Editing a nanobody against a C-X-C motif chemokine

The target is a C-X-C motif chemokine from Pecora.

Target sequence: MATESSQMFLLLAVLVLGIFADPSESQELRCQCIQTQSDFISPKFIAKVQIIPEGAHCNRKEIIVTLKDGQLICLDPEAEWVMNIIKKIV

Starting nanobody, numbered sequentially along the chain: QLQLVESGGGLVQAGGSLRLSCTASGSNYDMGWFRQGPGKEREFVAVILRETGDTYYVDSVKGRFTISRDNAKNTLYLQMNSLKSEDTAVYYCAALPNNNAFPRYWGKGTRVTVSS

Backbone model:
């Protein structure tokens, strides 16, 4: 019967739509850093350091440095040199 | 053209010492050491700022390694004491121009192997 096949397609469509319910619109993360780098930066060129702990808007720690030329760079907090050198600058 | 030539690498037992040297053709750049262990990305080891003499180290070598510089000889040194197997790597000398936040000139590297 075409009616039973239609019910099965409706159930599959609801299940697919539920899977495709986009959590990003209701659960958008507001992290400031899109990408991080692990490459070494000379401490000589760092003008400002901003450390943002993980919280409700961003589920990861962020380290943002402002270079003396005004450039903003996001650093990988897991890179071994980052925290050790940032502590020495502060 | 700036050339950086490392020397002093070799095979040493754990707990031993080595001194690496890097000669450069007369420069007023900040200088540093980086290393690349087997299967790893190149990582920062130490840097010395030319004008201030300030030194910075990765935490894993702090207290064991000493970076120094002889400006009259245009030679950078890395004294490595209390070596561990984890220090096994190719060690690179690098120069950082005053107007550049990143290392720009690299040597060919010198191999250090620490055996247990």
């Amino acid at each position: 019967m075409a009616t039973e096949s239609s019910q099965m397609f409706l159930l599959l469509a609801v299940l697919v739509l539920g899977i495709f319910a986009d959590p990003s619109e209701s659960q958008e993360l507001r992290c400031q850093c899109i990408q991080t780098q692990s490459d070494f930066i000379s401490p000589k060129f760092i003008a400002k350091v901003q450390i943002i702990p993980e919280g409700a808007h961003c589920n990861r720690k962020e380290i943002i440095v402002t270079l003396k030329d005004g450039q903003l760079i996001c650093l990988d907090p897991e890179a071994e040199w980052v925290m050790n050198i940032i502590k020495k600058i502060v | 053209q700036l050339q950086l030539v490392e020397s002093g690498g070799g095979l040493v037992q754990a707990g031993g010492s080595l001194r690496l040297s890097c000669t450069a053709s007369g420069s007023n750049y900040d200088m540093g050491w980086f290393r690349q262990g087997p299967g790893k990305e190149r990582e920062f080891v130490a840097v010395i700022l030319r004008e201030t003499g300030d030194t910075y180290y990765v935490d894993s070598v702090k207290g064991r390694f000493t970076i120094s510089r002889d400006n009259a000889k245009n030679t950078l040194y890395l004294q490595m004491n209390s070596l561990k197997s984890e220090d096994t790597a190719v060690y690179y000398c690098a120069a950082l121009p005053n107007n550049n936040a990143f290392p720009r000139y690299w040597g060919k590297g010198t191999r250090v192997t620490v055996s247990s």

All structures and binding outcomes here are computed predictions, not measurements.

Mutant 1. Do leucine in place of the binder's Asn99 and tyrosine in place of Asn100 give the target a stronger predicted partner than the starting design?

Result: No, a weaker one. Both asparagines only graze the target's Phe45. With bulkier, more hydrophobic replacements, the binder cannot be placed reliably, so contacts do not explain the loss. The starting design remains the parent sequence, the best so far and the basis for further edits.

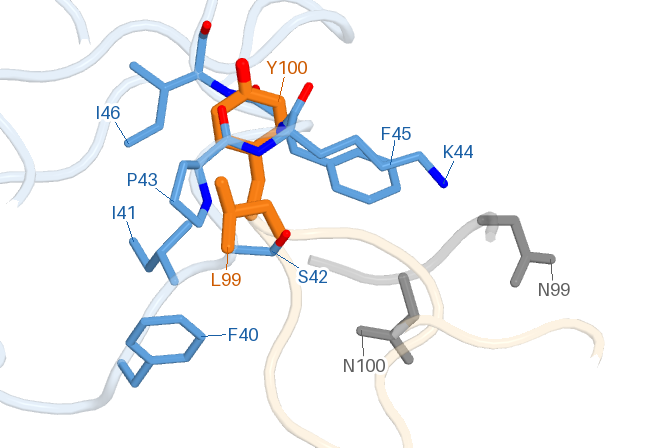
Leucine and tyrosine in place of Asn99 and Asn100, laid onto the earlier pose near target residues Phe40 to Ile46, with old side chains gray, new ones orange and the target's blue. Throughout, dashed lines are the polar contacts of just the one model drawn; the text goes by what most predictions agree on, which may be fewer bonds.

Mutant 2. How would you describe the predicted impact on binding of proline in place of Val47 and asparagine in place of Tyr56?

Result: Negative, most likely. Val47 rests against the target's Phe40, and Tyr56 against its Pro43, Ile85 and Lys88. No dependable pose emerges for the mutant. Proline may distort the backbone, and asparagine offers less packing surface, but their effects cannot be separated.

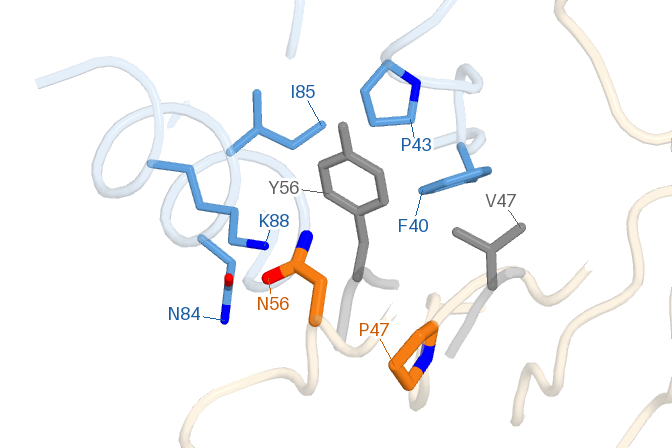
Proline and asparagine in place of Val47 and Tyr56, near target Phe40, Pro43, Ile85 and Lys88.

Mutant 3. With tyrosine in place of Ala101 and threonine in place of Phe102, is predicted binding worse than for the parent sequence?

Result: No, it is about equivalent. Tyr101 keeps alanine's backbone hydrogen bond to target Ser42 and its contact with Phe45, adding packing against Ile41 and Leu67 and a hydrogen bond to Gln71. Thr102 gives up phenylalanine's packing against target Ile41. Gain and loss may cancel, and neither edit is kept.

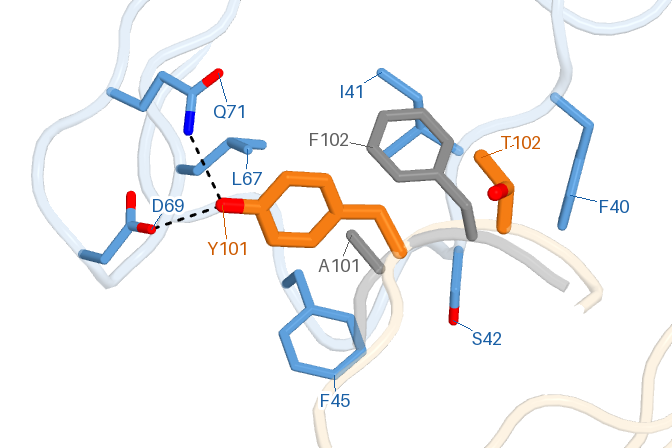
Tyrosine and threonine in place of Ala101 and Phe102, near target Ile41, Ser42, Phe45, Leu67 and Gln71.

Mutant 4. What is the expected affinity change with glutamate in place of Asp30 and leucine in place of Phe102?

Result: A decrease. Asp30 forms a salt bridge with target Lys44, and Phe102 lies against target Ile41. The edits preserve charge and hydrophobic character, so shape may matter, though the mutant's pose is too uncertain to tell.

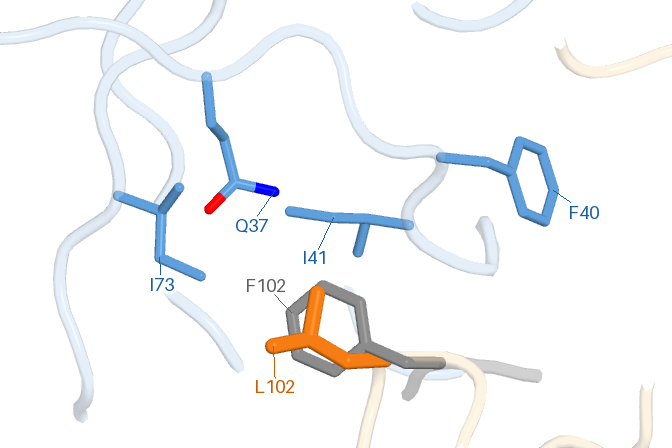
Leucine in place of Phe102, near target Gln37, Phe40, Ile41 and Ile73.

Mutant 5. Do alanine in place of Tyr56 and aspartate in place of Ala101 make a stronger predicted partner than the parent sequence?

Result: No, a weaker one, with no trustworthy pose. Alanine removes the ring that meets target Pro43, Ile85 and Lys88, while aspartate puts a charge where a methyl group met target Phe45. Either could be costly.

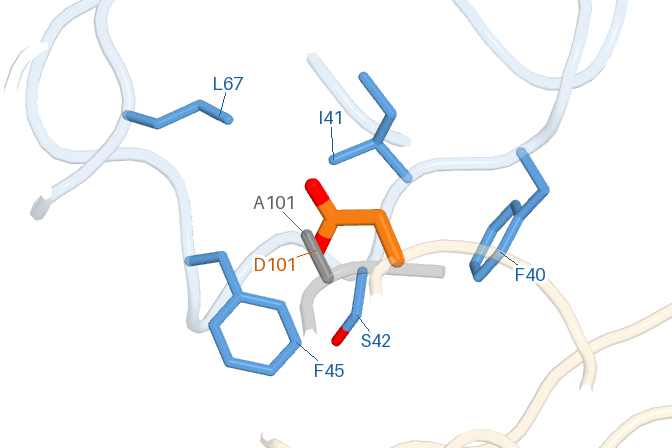
Aspartate in place of Ala101, near target Ile41, Ser42 and Phe45.

Mutant 6. What is the predicted impact on binding of leucine in place of Tyr56 and glutamine in place of Ala101?

Result: Negative, most likely. Leucine may not reproduce the ring's fit against target Pro43, Ile85 and Lys88, and glutamine brings a polar amide to the position beside target Phe45. The new contacts cannot be established.

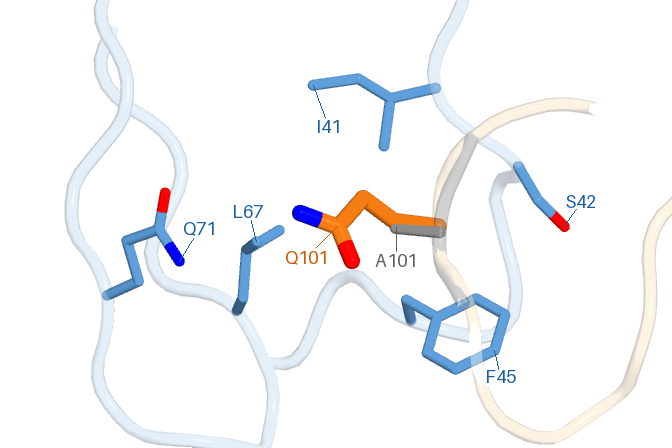
Glutamine in place of Ala101, near target Ser42, Phe45, Leu67 and Gln71.

Mutant 7. With serine in place of Asn100, is predicted binding worse than for the parent sequence?

Result: No, it is better. Both residues merely brush target Phe45, so contacts do not explain the gain. Ser100 joins the parent sequence.

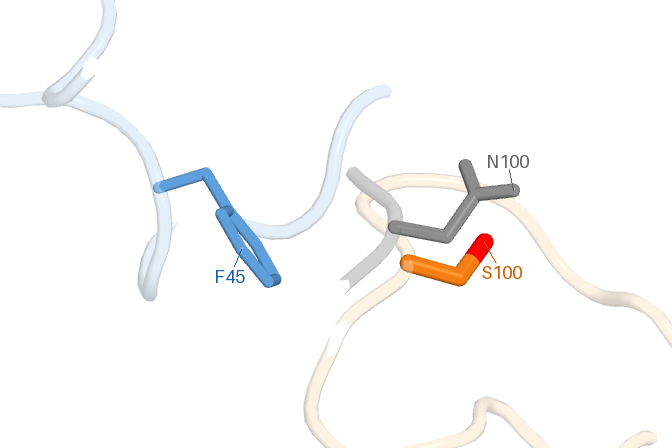
Serine in place of Asn100, near target Phe45.

Mutant 8. What is the expected affinity change with valine in place of Tyr56 and methionine in place of Ser100?

Result: A large decrease, with the binder's placement unresolved. Valine may be too short to cover target Pro43, Ile85 and Lys88 as tyrosine does, but the mutant also loses the favorable serine near target Phe45.

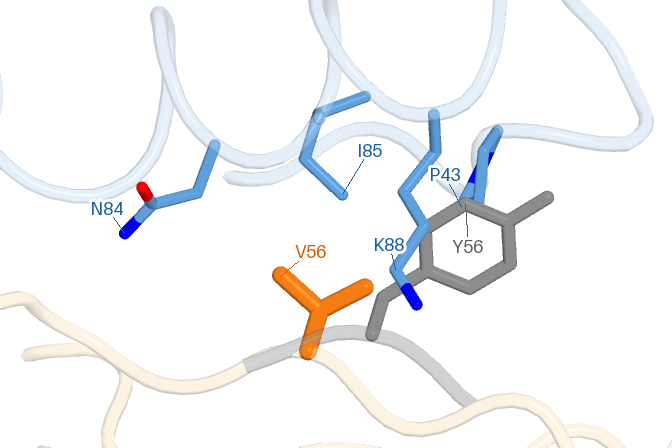
Valine in place of Tyr56, near target Pro43, Asn84, Ile85 and Lys88.

Mutant 9. Do valine in place of Tyr56 and phenylalanine in place of Ala101 give the target a stronger predicted partner?

Result: No, a far weaker one, and no convincing pose emerges. Whatever a new ring might offer beside target Phe45, it apparently cannot make up for removing the one against target Pro43, Ile85 and Lys88.

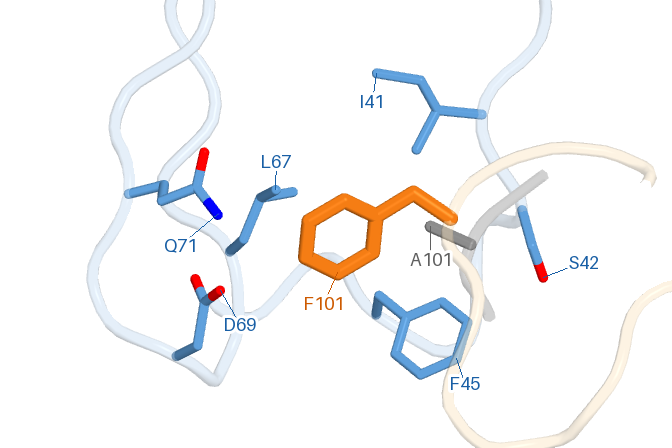
Phenylalanine in place of Ala101, near target Ile41, Phe45 and Leu67.

Mutant 10. How would you describe the predicted impact of isoleucine in place of Asp30 and glycine in place of Asn98?

Result: Strongly negative, most likely. In the parent sequence, target Lys44 makes a salt bridge with binder Asp30 and a hydrogen bond with binder Asn98. The mutant's pose is uncertain, but neither replacement has a polar side chain for the lysine, a plausible cause.

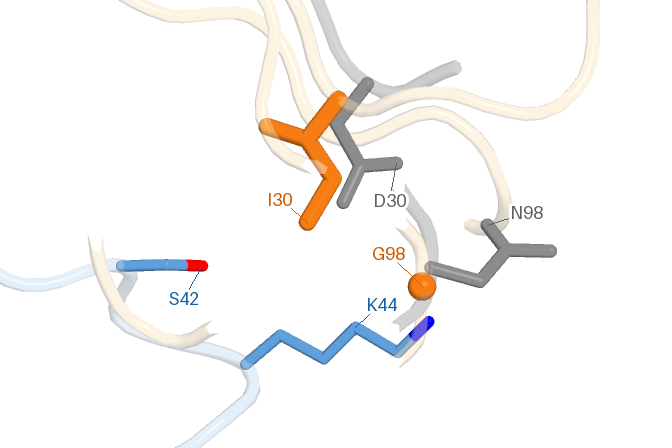
Isoleucine and glycine in place of Asp30 and Asn98, near target Ser42 and Lys44.

Mutant 11. With valine in place of Leu49 and serine in place of Thr55, is predicted binding worse than for the parent sequence?

Result: Yes, it is worse. Val49 presses against target Lys44, which leucine only skimmed, and binder Glu51 gains a salt bridge to that lysine. However, position 55 loses its backbone hydrogen bond to target Lys88, and binder Val58 loses its packing against target Trp81. These losses seem to outweigh the gains.

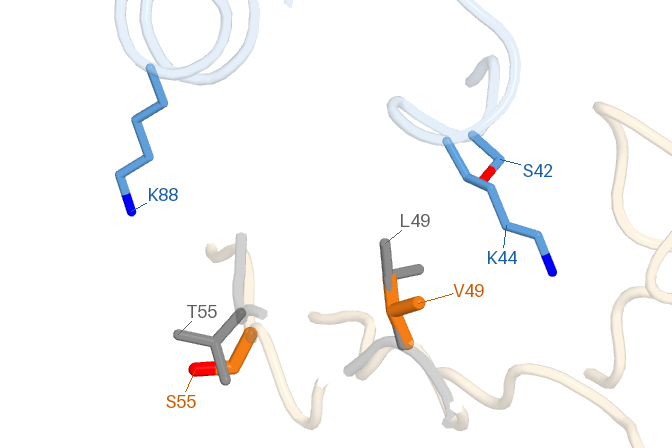
Valine and serine in place of Leu49 and Thr55, near target Ser42, Lys44 and Lys88.

Mutant 12. What is the expected affinity change with glutamate in place of Asp30 alone?

Result: A decrease. Glu30 keeps the salt bridge to target Lys44 and also packs against it, but binder Asn98 loses its hydrogen bond to that lysine, and binder Val58 its packing against target Trp81. One extra methylene may be enough to disturb the fit.

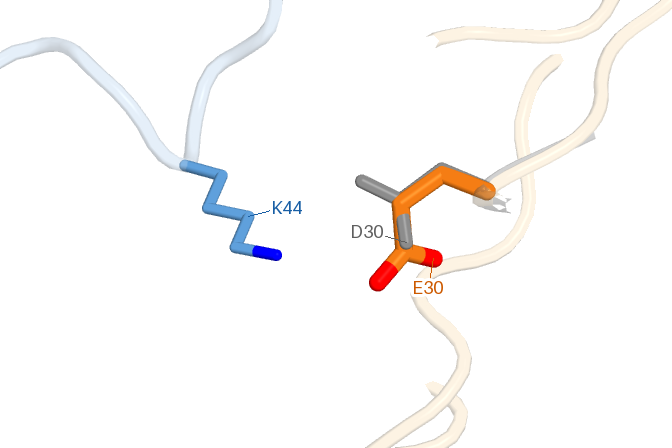
Glutamate in place of Asp30, beside target Lys44.

Mutant 13. Does leucine in place of Tyr56, on its own, make a stronger predicted partner?

Result: No, a weaker one, which cannot be positioned with confidence. This single edit suggests that hydrophobicity is not enough against target Pro43, Ile85 and Lys88, where tyrosine's reach or flat ring may matter.

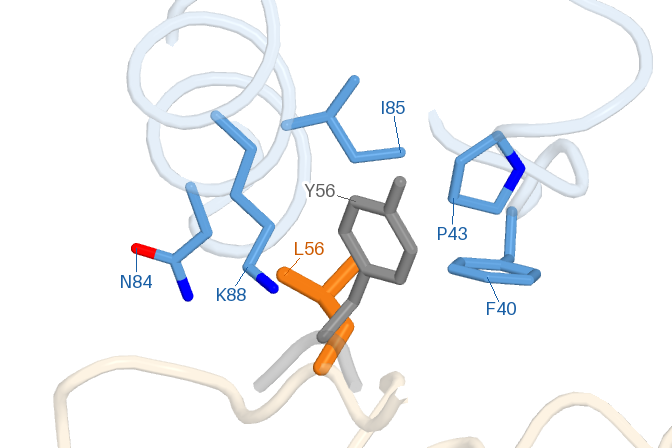
Leucine in place of Tyr56, near target Phe40, Pro43, Ile85 and Lys88.

Mutant 14. What is the predicted impact on binding of aspartate in place of Asn98 and glutamate in place of Pro103?

Result: Strongly positive, most likely. At position 98, the hydrogen bond to target Lys44 becomes a salt bridge, while position 103 has no consistent contact before or after. The pose shifts: binder Asp54 gains a salt bridge to target Lys88, and binder Tyr56 now meets target Phe40 and Asn84. Binder Glu43 also escapes the like charge of target Glu80.

In exchange, binder Phe34 leaves target Phe40, and binder Thr55 loses its backbone hydrogen bond to target Lys88. Better charge pairing plausibly explains the gain, though this mutant cannot assign it to one edit. Both join the parent sequence.

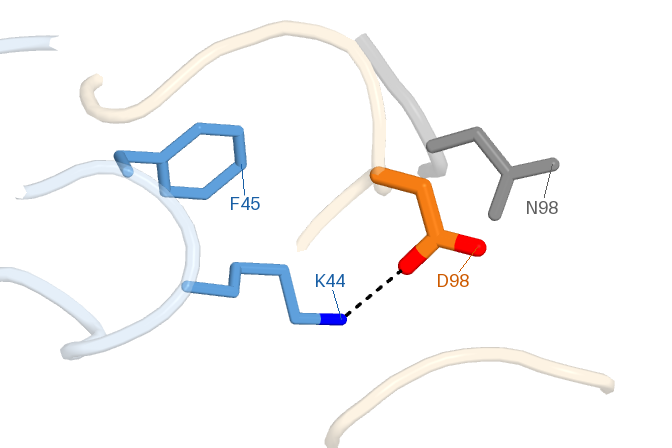
Aspartate in place of Asn98, near target Lys44 and Phe45.

Mutant 15. With glycine in place of Ala101 and tryptophan in place of Phe102, is predicted binding worse than for the parent sequence?

Result: No, it is about equivalent. Trp102 retains phenylalanine's contacts with target Ile41, Leu67 and Ile73, reaches Gln37 and Asp39, and hydrogen-bonds to Gln71. Gly101 loses alanine's packing against target Phe45, perhaps offsetting those additions. Neither edit is kept.

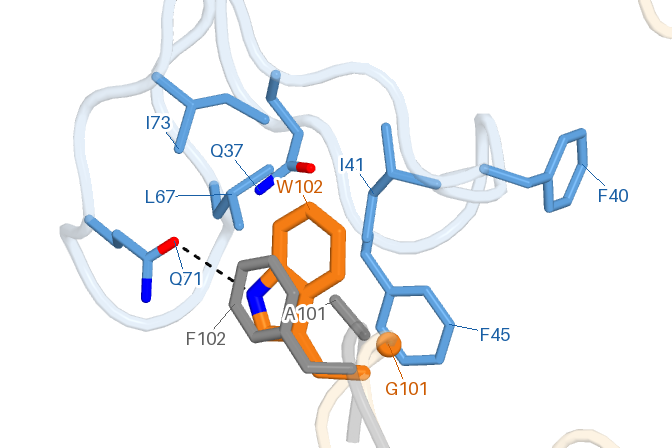
Glycine and tryptophan in place of Ala101 and Phe102, near target Gln37, Ile41, Phe45, Leu67, Gln71 and Ile73.

Mutant 16. What is the expected affinity change with asparagine in place of Asp98?

Result: A large decrease. The salt bridge to target Lys44 reverts to a hydrogen bond, binder Asp54 loses target Lys88, and binder Tyr56 trades target Phe40 and Asn84 for Pro43. Renewed packing of binder Phe34 and Phe44 against target Phe40 and Ile85, respectively, does not compensate. Since the binder still carries Glu103, this isolates Asp98, whose charge probably supports the shifted pose.

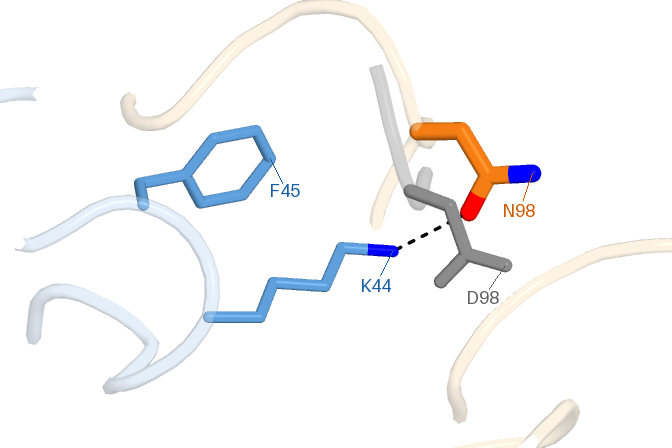
Asparagine in place of Asp98, near target Lys44 and Phe45.

Mutant 17. In the current parent sequence, does leucine in place of Tyr56 make a stronger predicted partner?

Result: No, a far weaker one. Tyrosine lies against target Phe40, Asn84 and Ile85, whereas leucine meets Pro43, Ile85 and Lys88. Binder Asp54 loses its salt bridge, and binder Asp59 loses its packing against target Ala79 and its hydrogen bond to the backbone of target Glu80. Binder Glu43 again approaches that glutamate's charge. Binder Phe34 and Tyr57 gain contacts with target Phe40 and Asn84, respectively, but tyrosine appears to hold the better arrangement.

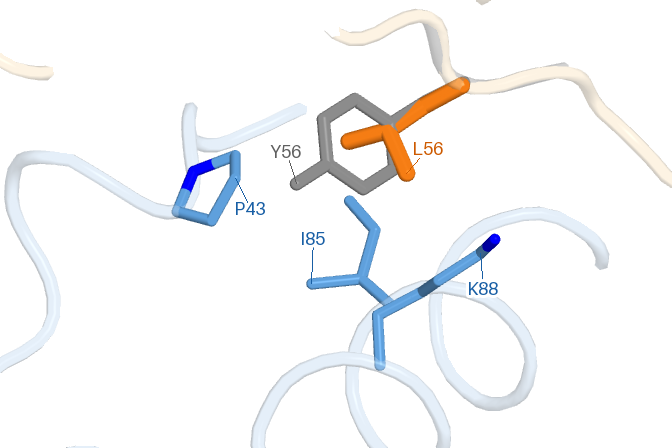
Leucine in place of Tyr56, with the old binder laid onto the new pose near target Pro43, Ile85 and Lys88.

The best design overall is mutant 14, carrying Asp98, Ser100 and Glu103. It is predicted to bind far better than the start, with a confidently modelled interface.

Final sequence: QLQLVESGGGLVQAGGSLRLSCTASGSNYDMGWFRQGPGKEREFVAVILRETGDTYYVDSVKGRFTISRDNAKNTLYLQMNSLKSEDTAVYYCAALPDNSAFERYWGKGTRVTVSS

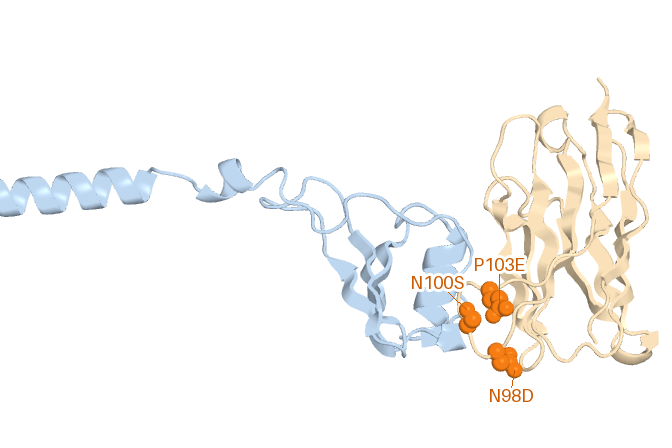
The final complex, with the target pale blue, the binder pale orange and side chains that differ from the start as orange spheres.

The predictions favor acidic partners for the target's lysines: binder Asp30 and Asp98 for Lys44, and binder Asp54 for Lys88. They also favor binder Tyr56, Phe44, Val47 and Leu96 gathered around target Phe40, with the tyrosine extending to target Asn84 and Ile85. Binder Ala101 and Phe102 cover the target's hydrophobic Phe45, Ile41, Leu67 and Ile73. Enlarging one of this pair to a big aromatic while shrinking the other is tolerated without gain. Serine is preferred to asparagine at binder position 100 for reasons that remain unclear, and Glu103 is never tested alone.

The predictions argue against replacing the binder's Tyr56 with smaller side chains, lengthening Asp30 or neutralizing Asp98. Bringing binder Glu43 close to target Glu80 also seems best avoided.